A minibinder against a Desulfobacterales glycoprotease

The binder covers a mostly helical face of its target, a glycoprotease from Desulfobacterales. Nonpolar side chains line the helices and an adjoining loop, with histidines and charged residues scattered among them. The binder is a 74-residue helical protein. All structures and effects on binding described here come from computational prediction, and none has been measured.

Target sequence, possibly one domain of the protein: MIICAIDMSGDRCSIGIGQKQSIIAETSTYTPMRHLPKIMPQIDFTLKQASKTIHDIDLFCAVSGPGSWTGIRIAITMLKSFGHVLSKPCVTISSLDALACNMRFVRPLVFPIIDAARKQVYYAGYNCHDESPQNIEQPTLLKLAEFLEKITTPSILLGDGIYAHSDMIQKSNRKNLFIAPDSFNKINISHVIELGYQKFQKNGSDKLHDIAPNYLQQTDAERNFDKNIRTI

Starting binder: MLASEKPYAAVKDKIPKKLLKRIKKFFSGEDQTKEVAQELYEEVTQAKADAGYDEKIEKSWNYLIELLDLFANA

Predicted starting complex, target first:
Amino acid sequence: MIICAIDMSGDRCSIGIGQKQSIIAETSTYTPMRHLPKIMPQIDFTLKQASKTIHDIDLFCAVSGPGSWTGIRIAITMLKSFGHVLSKPCVTISSLDALACNMRFVRPLVFPIIDAARKQVYYAGYNCHDESPQNIEQPTLLKLAEFLEKITTPSILLGDGIYAHSDMIQKSNRKNLFIAPDSFNKINISHVIELGYQKFQKNGSDKLHDIAPNYLQQTDAERNFDKNIRTI
Amino acid sequence: MLASEKPYAAVKDKIPKKLLKRIKKFFSGEDQTKEVAQELYEEVTQAKADAGYDEKIEKSWNYLIELLDLFANA
Repeated sequence: MIICAIDMSGDRCSIGIGQKQSIIAETSTYTPMRHLPKIMPQIDFTLKQASKTIHDIDLFCAVSGPGSWTGIRIAITMLKSFGHVLSKPCVTISSLDALACNMRFVRPLVFPIIDAARKQVYYAGYNCHDESPQNIEQPTLLKLAEFLEKITTPSILLGDGIYAHSDMIQKSNRKNLFIAPDSFNKINISHVIELGYQKFQKNGSDKLHDIAPNYLQQTDAERNFDKNIRTI
Repeated sequence: MLASEKPYAAVKDKIPKKLLKRIKKFFSGEDQTKEVAQELYEEVTQAKADAGYDEKIEKSWNYLIELLDLFANA
């Protein structure tokens, strides 16, 4: 099973080509503000490095969020276009689940945090004692200050929410709070391939009609896009 | 790699050849600007209208138009 995975939920465009759960080729590019992502050339290049064509792809995966509103919309629309045109299965992967995969075989609880603006974060809680992170607290949107007050057991934070809120996190001086090193704060596309393969093996394809960005709490603009993408 | 696999693949035969060349150039990363995306959005929307309704490719038109709109407003 050859898998193509797309992640644009952060500040990078990442493409992965895998065989089952194993990466064959991957590319990651930083897309500066005011520049359009060159996603199609990047997909073509990554396929070429994997010695594959788009027709060799058996499953398409995309990170649905939470995260960058513009990047997620482009990735989801591309995913649905490929799924429809090529008649191939598609699955979406949570950015929080993918981030949790950066922390394995650790005793503290793991909380990926993603900046949601207005002093808020998206987060979820994970037990990462073994190879497979287990979600123990459902995805939630709340103010960072309220999130920090919930930390009562040894806990590791990771994700881009650390950068956006570094001063508040540092000033909290909580003894049970451990900040992951910088290298752990971005989604690794190989984890998106791994999770996508597992999700497809368990549940099959997501229905194209149901594929939409995952924002946990919708603004009017997000709601309008969600209605449009579900009809197309 | 292949024009047949691009977002415009399912509708390429319904698009005037000059417009199709510009769409191919845009999605190849050449001339990929917000201004060009807006121009293509308008022209492709008109090309869909000129081609008439076809249930088999309606979603393919809509995905292409949505991508161009997203790039124009990115």

Substitutions are always in the binder. Each mutant is made from, and compared with, the parent, meaning the best design up to that point.

The first mutant is p.Leu67Met. Leu67, in the binder's third helix, rests against target Thr77 and Met78. Computed binding goes down sharply, and the mutant cannot be placed reliably on the target. Methionine is also nonpolar, but it is longer, unbranched and more flexible, so the site may depend on the shape of leucine.

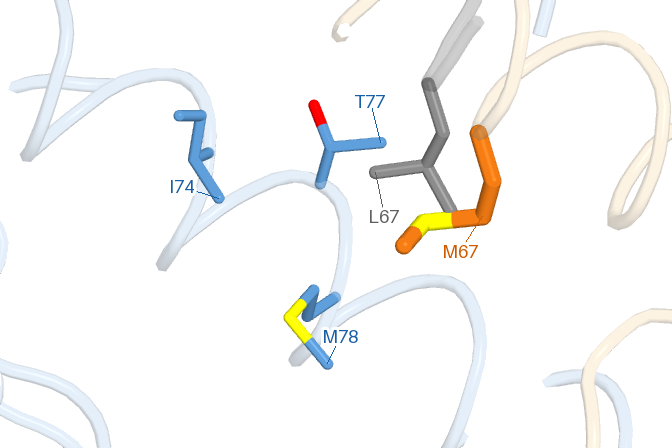
Close-up of p.Leu67Met beside target Ile74, Thr77 and Met78, with the old side chain gray, the new one orange and the target's residues blue. Here and below, any dashes link polar atoms that lie close in one sampled model; the discussion ignores those that don't recur across predictions.

In p.Thr33Tyr, the substitution falls on a binder loop residue that only grazes target Leu36. It is predicted to impair binding severely, and no dependable binding arrangement emerges. So faint a contact does not explain the result, though a bulky ring might crowd the target loop or disturb the binder's own.

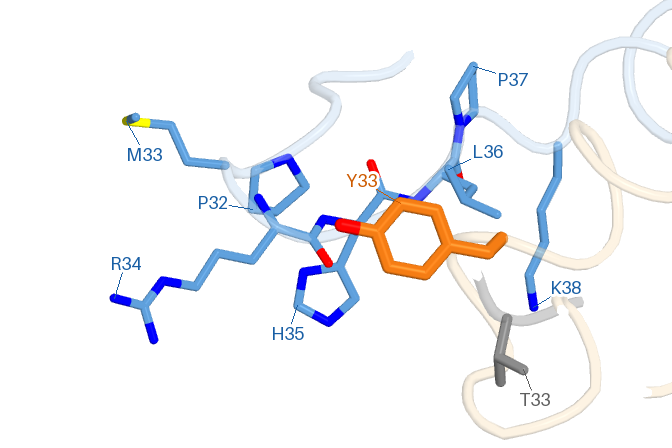
Close-up of p.Thr33Tyr, overlaid on the parent's pose, with target residues Pro32 to Lys38.

The mutant p.Tyr63Lys replaces a third-helix ring that lies against target Lys80, Ser81, His84 and Ile232 and hydrogen bonds to the Ile232 backbone. The change is computed to be strongly unfavorable, leaving the binder's position uncertain. Lysine gives up the ring's contacts and brings a positive charge toward target Lys80, and either could contribute.

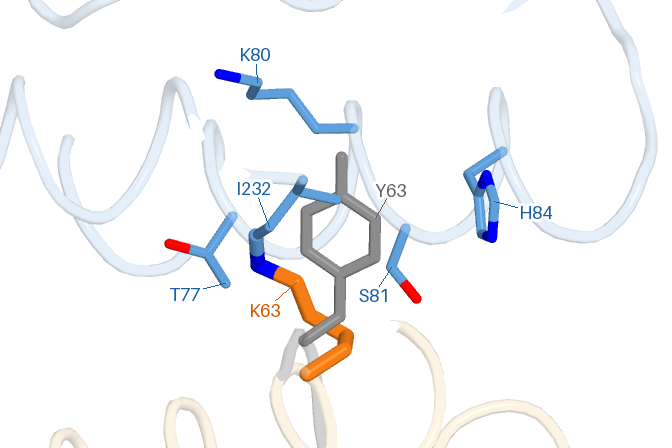
Close-up of p.Tyr63Lys with target Thr77, Lys80, Ser81, His84 and Ile232.

Next is p.Ser28Gly + p.Phe71Gln. Binder Ser28, in the first helix, brushes target Pro41, while Phe71, in the third, sits against target Leu36, Pro37 and Ile74. Computed binding falls steeply, with no well-defined complex. A polar amide is probably a poor match for that nonpolar patch, but glycine can also loosen a helix, and the two effects cannot be separated.

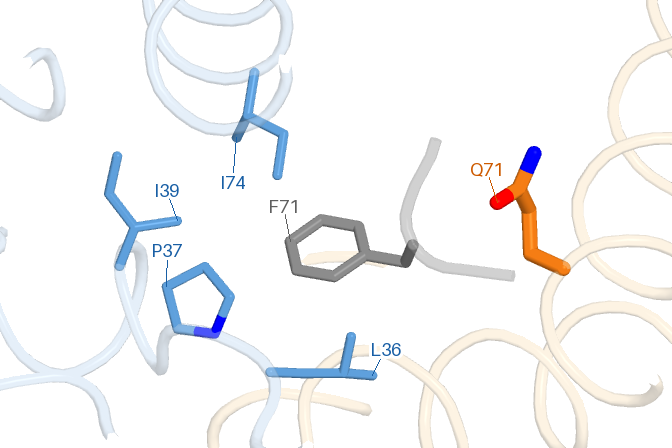
Close-up of p.Phe71Gln, overlaid on the parent's pose, with target Leu36, Pro37, Ile39 and Ile74.

With p.Gln32Glu, a binder loop residue touching target Leu36 keeps its size and gains a negative charge. This is predicted to impair binding, less severely than the preceding mutants, although the placement is again unreliable. Holding a charge against a leucine may cost more than holding a neutral amide there.

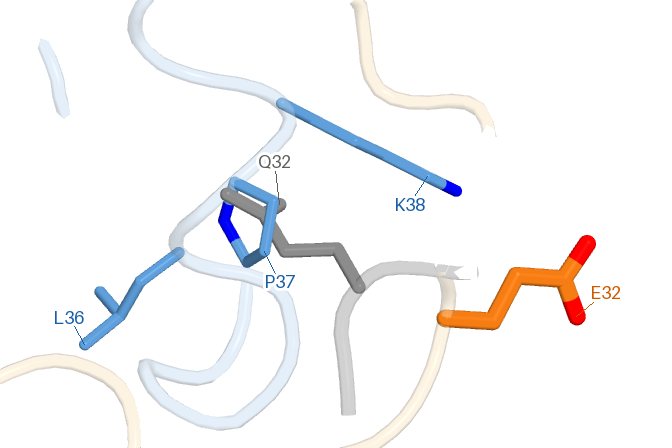
Close-up of p.Gln32Glu with target Leu36, Pro37 and Lys38.

The substitution p.Ala10Val enlarges a residue in the binder's N-terminal loop that has no consistent contact with the target. Computed binding goes up greatly, and this mutant becomes the parent. Val10 reaches target Val85, and the binder shifts on the surface. Binder Glu5 leaves target Ile54 and His55, while binder Ala3 settles against Ile43 and Ile54 and forms a backbone hydrogen bond to Asp44. The gain probably owes as much to this reseating of the N-terminal segment as to the new valine contact.

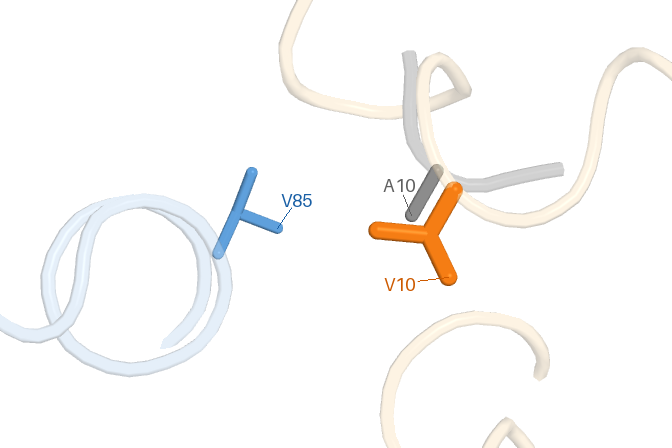
Close-up of p.Ala10Val with target Val85.

The mutant p.Lys6Pro + p.Tyr63Asn alters both the N-terminal loop and the third helix. In the shifted parent, binder Lys6 hydrogen bonds to target His55 and lies along Phe82 and Leu86, and binder Tyr63 covers target Lys80, Ser81 and His84. Predicted binding is essentially unchanged, so the parent stays. Pro6 contacts target Ser81, Phe82 and Val85, whereas Asn63 only skims the surface. Binder Ser4, Pro7 and Leu67 gain contacts with target methionines, but Ser4 loses its hydrogen bonds to target Asp44, and gains and losses may cancel. The tyrosine ring appears dispensable in this setting.

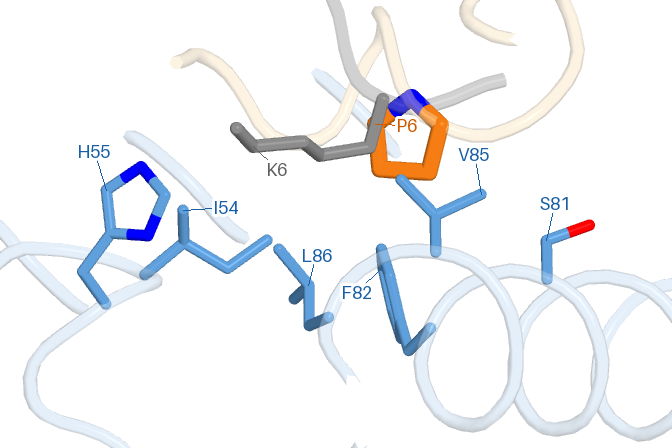
Close-up of p.Lys6Pro with target Ile54, His55, Ser81, Phe82, Val85 and Leu86.

The same two residues, with the same starting contacts, are replaced in p.Lys6Val + p.Tyr63Asp. The pair is computed to be favorable, and both substitutions are carried forward. Val6 nestles against target Phe82 and Val85, Asp63 touches target Ser81, and the backbone of binder Met1 hydrogen bonds to target His55. Binder Lys59 now lies near the like charge of target Lys80. Valine plausibly suits its nonpolar surroundings better than lysine does, and an acid at 63 may suit the neighborhood of Lys80, which would fit the poor prediction for lysine at that position. Neither substitution is tested alone, so the credit belongs to the pair.

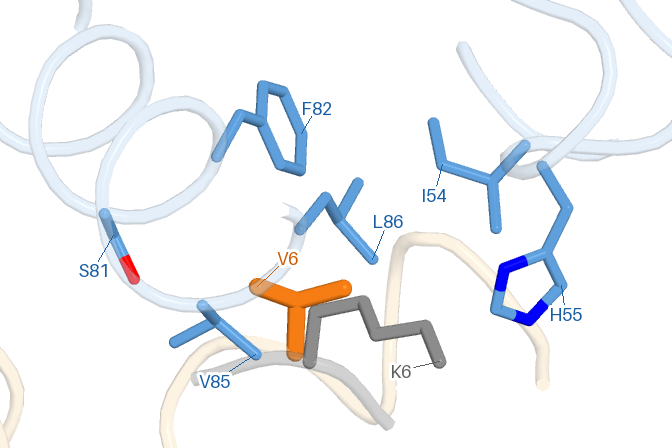
Close-up of p.Lys6Val with target Ile54, His55, Ser81, Phe82, Val85 and Leu86.

In p.Ser4Tyr, the binder loop residue being replaced touches target Met40 and hydrogen bonds to Asp44 through both backbone and side chain. Computed binding holds about level, and the substitution is not kept. Tyr4 retains the Met40 contact and the backbone bond but loses the side-chain bond, and neighboring Ala3 slips off target Ile54 and Phe82. The backbone bond, which survives the swap, may be the more important part of this position.

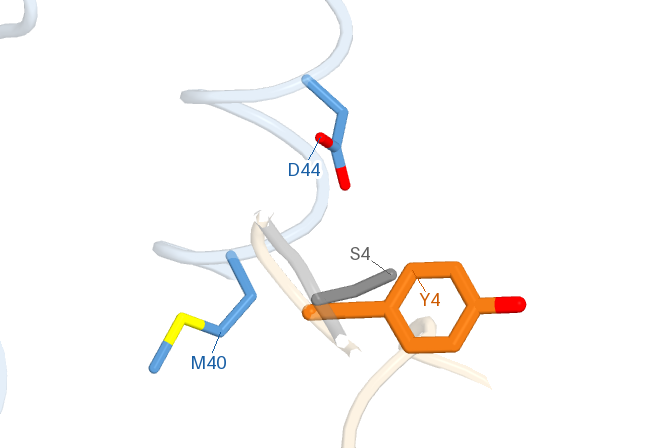
Close-up of p.Ser4Tyr with target Met40 and Asp44.

The mutant p.Gly29Tyr + p.Ser60Tyr introduces two rings. Binder Gly29, in the loop after the first helix, is in light contact with target Lys38 and Pro41, and Ser60, in the third helix, hydrogen bonds to target His84. The pair is computed to be neutral, and the parent is retained. Tyr29 leans on target Lys38 and Tyr60 on His84 and Val85, while binder Asp63 takes over the hydrogen bond to His84. These sites evidently have room for large residues, but may be too exposed to reward them.

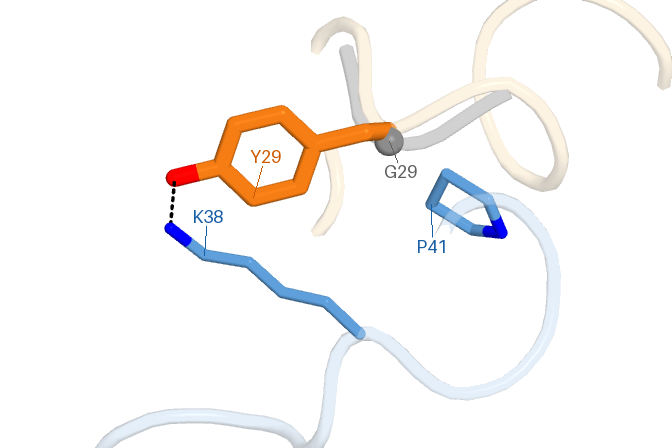
Close-up of p.Gly29Tyr with target Lys38 and Pro41.

Then comes p.Val10Ala + p.Lys59Asp. Binder Val10 touches target Val85, and Lys59, in the third helix, lies against target His84 and close to the positive charge of Lys80. Together the substitutions are predicted to improve binding, and the mutant is the new parent. Asp59 keeps the His84 contact without the like-charge pairing, and binder Asp63 replaces Ser60 as the hydrogen-bond partner of His84. Ala10 only grazes target Val85, but binder Val6 extends its reach to Leu86. Relief of repulsion is a plausible reason, though it is not isolated, and the same pairing disappears in the two preceding mutants with no predicted gain. Valine at 10 may no longer be needed now that Val6 also covers Val85.

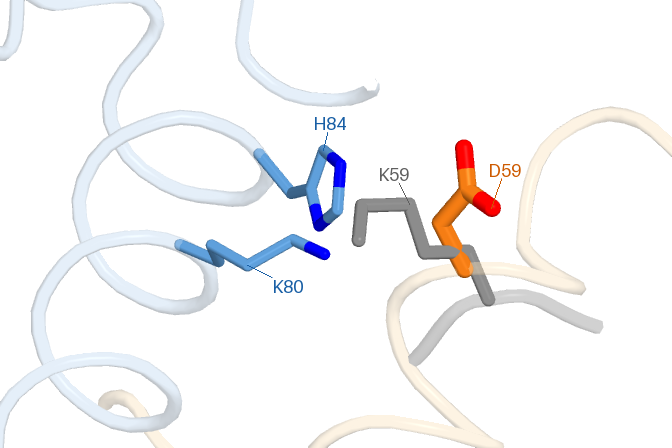
Close-up of p.Lys59Asp with target Lys80 and His84.

The substitution p.Phe71Leu shrinks the third-helix residue that rests on target Leu36 and Pro37. It makes little difference to computed binding and is not adopted. Leu71 makes only light contact with target Leu36 and Ile74. Binder Phe27 also loses touch with target Met40, as does binder Leu67 with Thr77. Set beside the earlier glutamine mutant, which carried a second substitution and had a different parent, this tentatively suggests that nonpolar character matters more here than a ring.

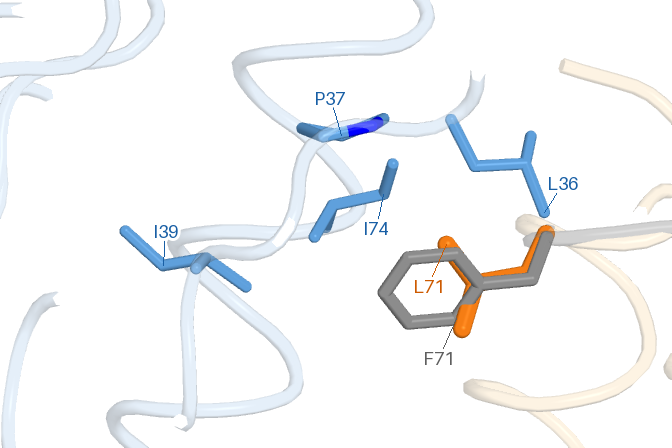
Close-up of p.Phe71Leu with target Leu36, Pro37, Ile39 and Ile74.

In p.Ala9Glu + p.Lys34Asp, acids replace binder Ala9, a loop residue at the edge of target Val85, and Lys34, a second-helix residue touching target Leu36. No appreciable change in binding is predicted, and the parent stands. Glu9 lies against Val85, while Asp34 has no lasting target contact. Binder Phe26 and Gln32 pick up target Pro37, but Gly29 loses its backbone hydrogen bond to target Lys38. Both acids probably stay in solvent, where their charge costs little.

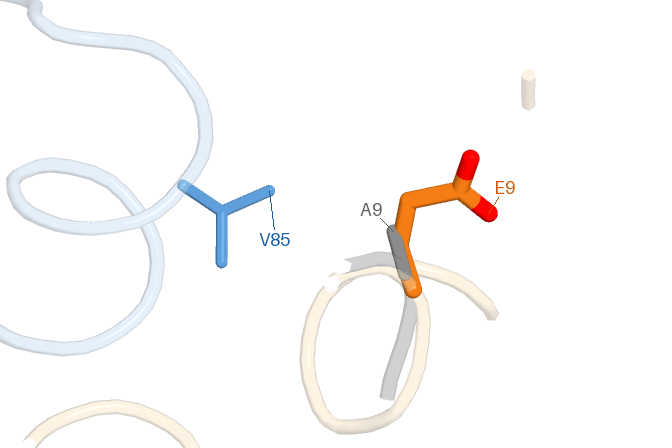
Close-up of p.Ala9Glu with target Val85.

The mutant p.Val6Met + p.Ala74Glu lengthens a side chain near each end of the binder. Val6 sits among target Phe82, Val85 and Leu86, and the C-terminal Ala74 brushes target Leu36 and Thr70. Computed binding goes down, and neither substitution is kept. Met6 holds the valine's contacts, adds target Ile54 and makes a backbone hydrogen bond to Ser81, while Glu74 presses against Leu36 and Thr70. However, binder Ala3 loses Ile54, and Gly29 loses its bond to target Lys38. Methionine may displace Ala3, or the acid may be unwelcome beside Leu36, as suspected for Glu32. Either way, added contacts do not guarantee a better prediction.

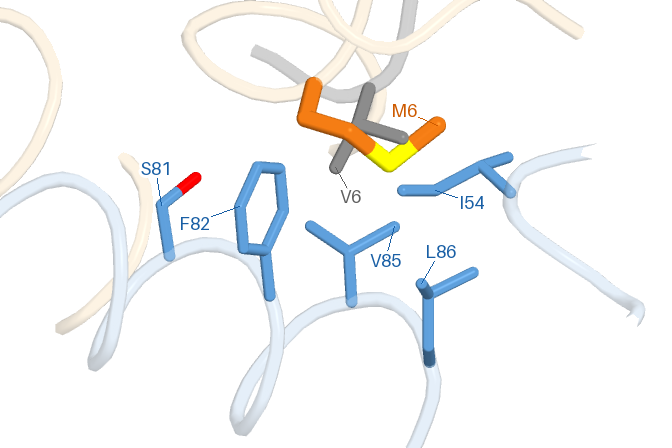
Close-up of p.Val6Met with target Ile54, Ser81, Phe82, Val85 and Leu86.

With p.Leu2Arg, a positive charge replaces the binder loop residue lying against target Asp44. Computed binding stays much as it was, and the parent is unchanged. Arg2 touches Asp44 without forming a salt bridge, and binder Ala3 loses target Ile54. Opposite charges at an exposed chain end probably gain little unless they are held in position.

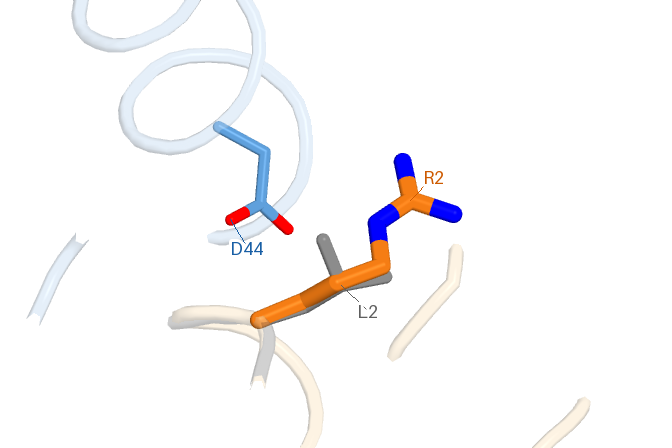
Close-up of p.Leu2Arg with target Asp44.

The best design overall is the parent produced by p.Val10Ala + p.Lys59Asp. It differs from the start by p.Lys6Val + p.Lys59Asp + p.Tyr63Asp, position 10 having returned to alanine. Its predicted binding is much better than that of the starting binder, and its interface is modelled with confidence.

Final binder: MLASEVPYAAVKDKIPKKLLKRIKKFFSGEDQTKEVAQELYEEVTQAKADAGYDEKIEDSWNDLIELLDLFANA

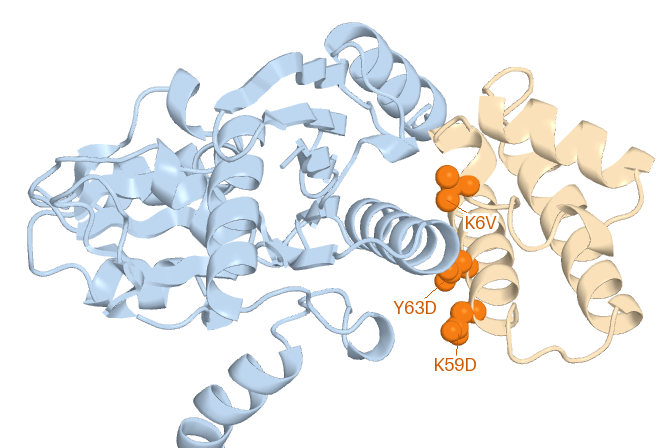
The whole final complex, with the target pale blue, the binder pale orange and the side chains that differ from the start shown as orange spheres.

On this target, the predictions favor a binder that holds on with both its N-terminal loop and its third helix. In the loop, they favor a compact nonpolar residue such as valine at 6, against target Phe82, Val85 and Leu86. Binder Ala3 lies on target Ile43, Ile54 and Phe82, Pro7 lies on Met40, and the nearby backbone hydrogen bonds to target Asp44 and His55.

Along the third helix, the favored design has leucine at 67 on target Thr77 and Met78, and a nonpolar residue, phenylalanine or leucine, at 71 by target Leu36. Binder Leu70 contacts target Arg73 and Ile74, and Glu66 forms a salt bridge with Arg73, though neither position is varied here. Near target Lys80 and His84, the predictions favor aspartates at 59 and 63, each introduced alongside another substitution.

The predictions argue against methionine at 67, lysine at 63, tyrosine at 33 and glutamate at 32, all tested in the starting binder. They argue less certainly against glycine at 28 with glutamine at 71, and methionine at 6 with glutamate at 74, which are tested only as pairs. Extra bulk or charge at binder positions 2, 4, 9, 29 and 60 is tolerated but brings no computed gain.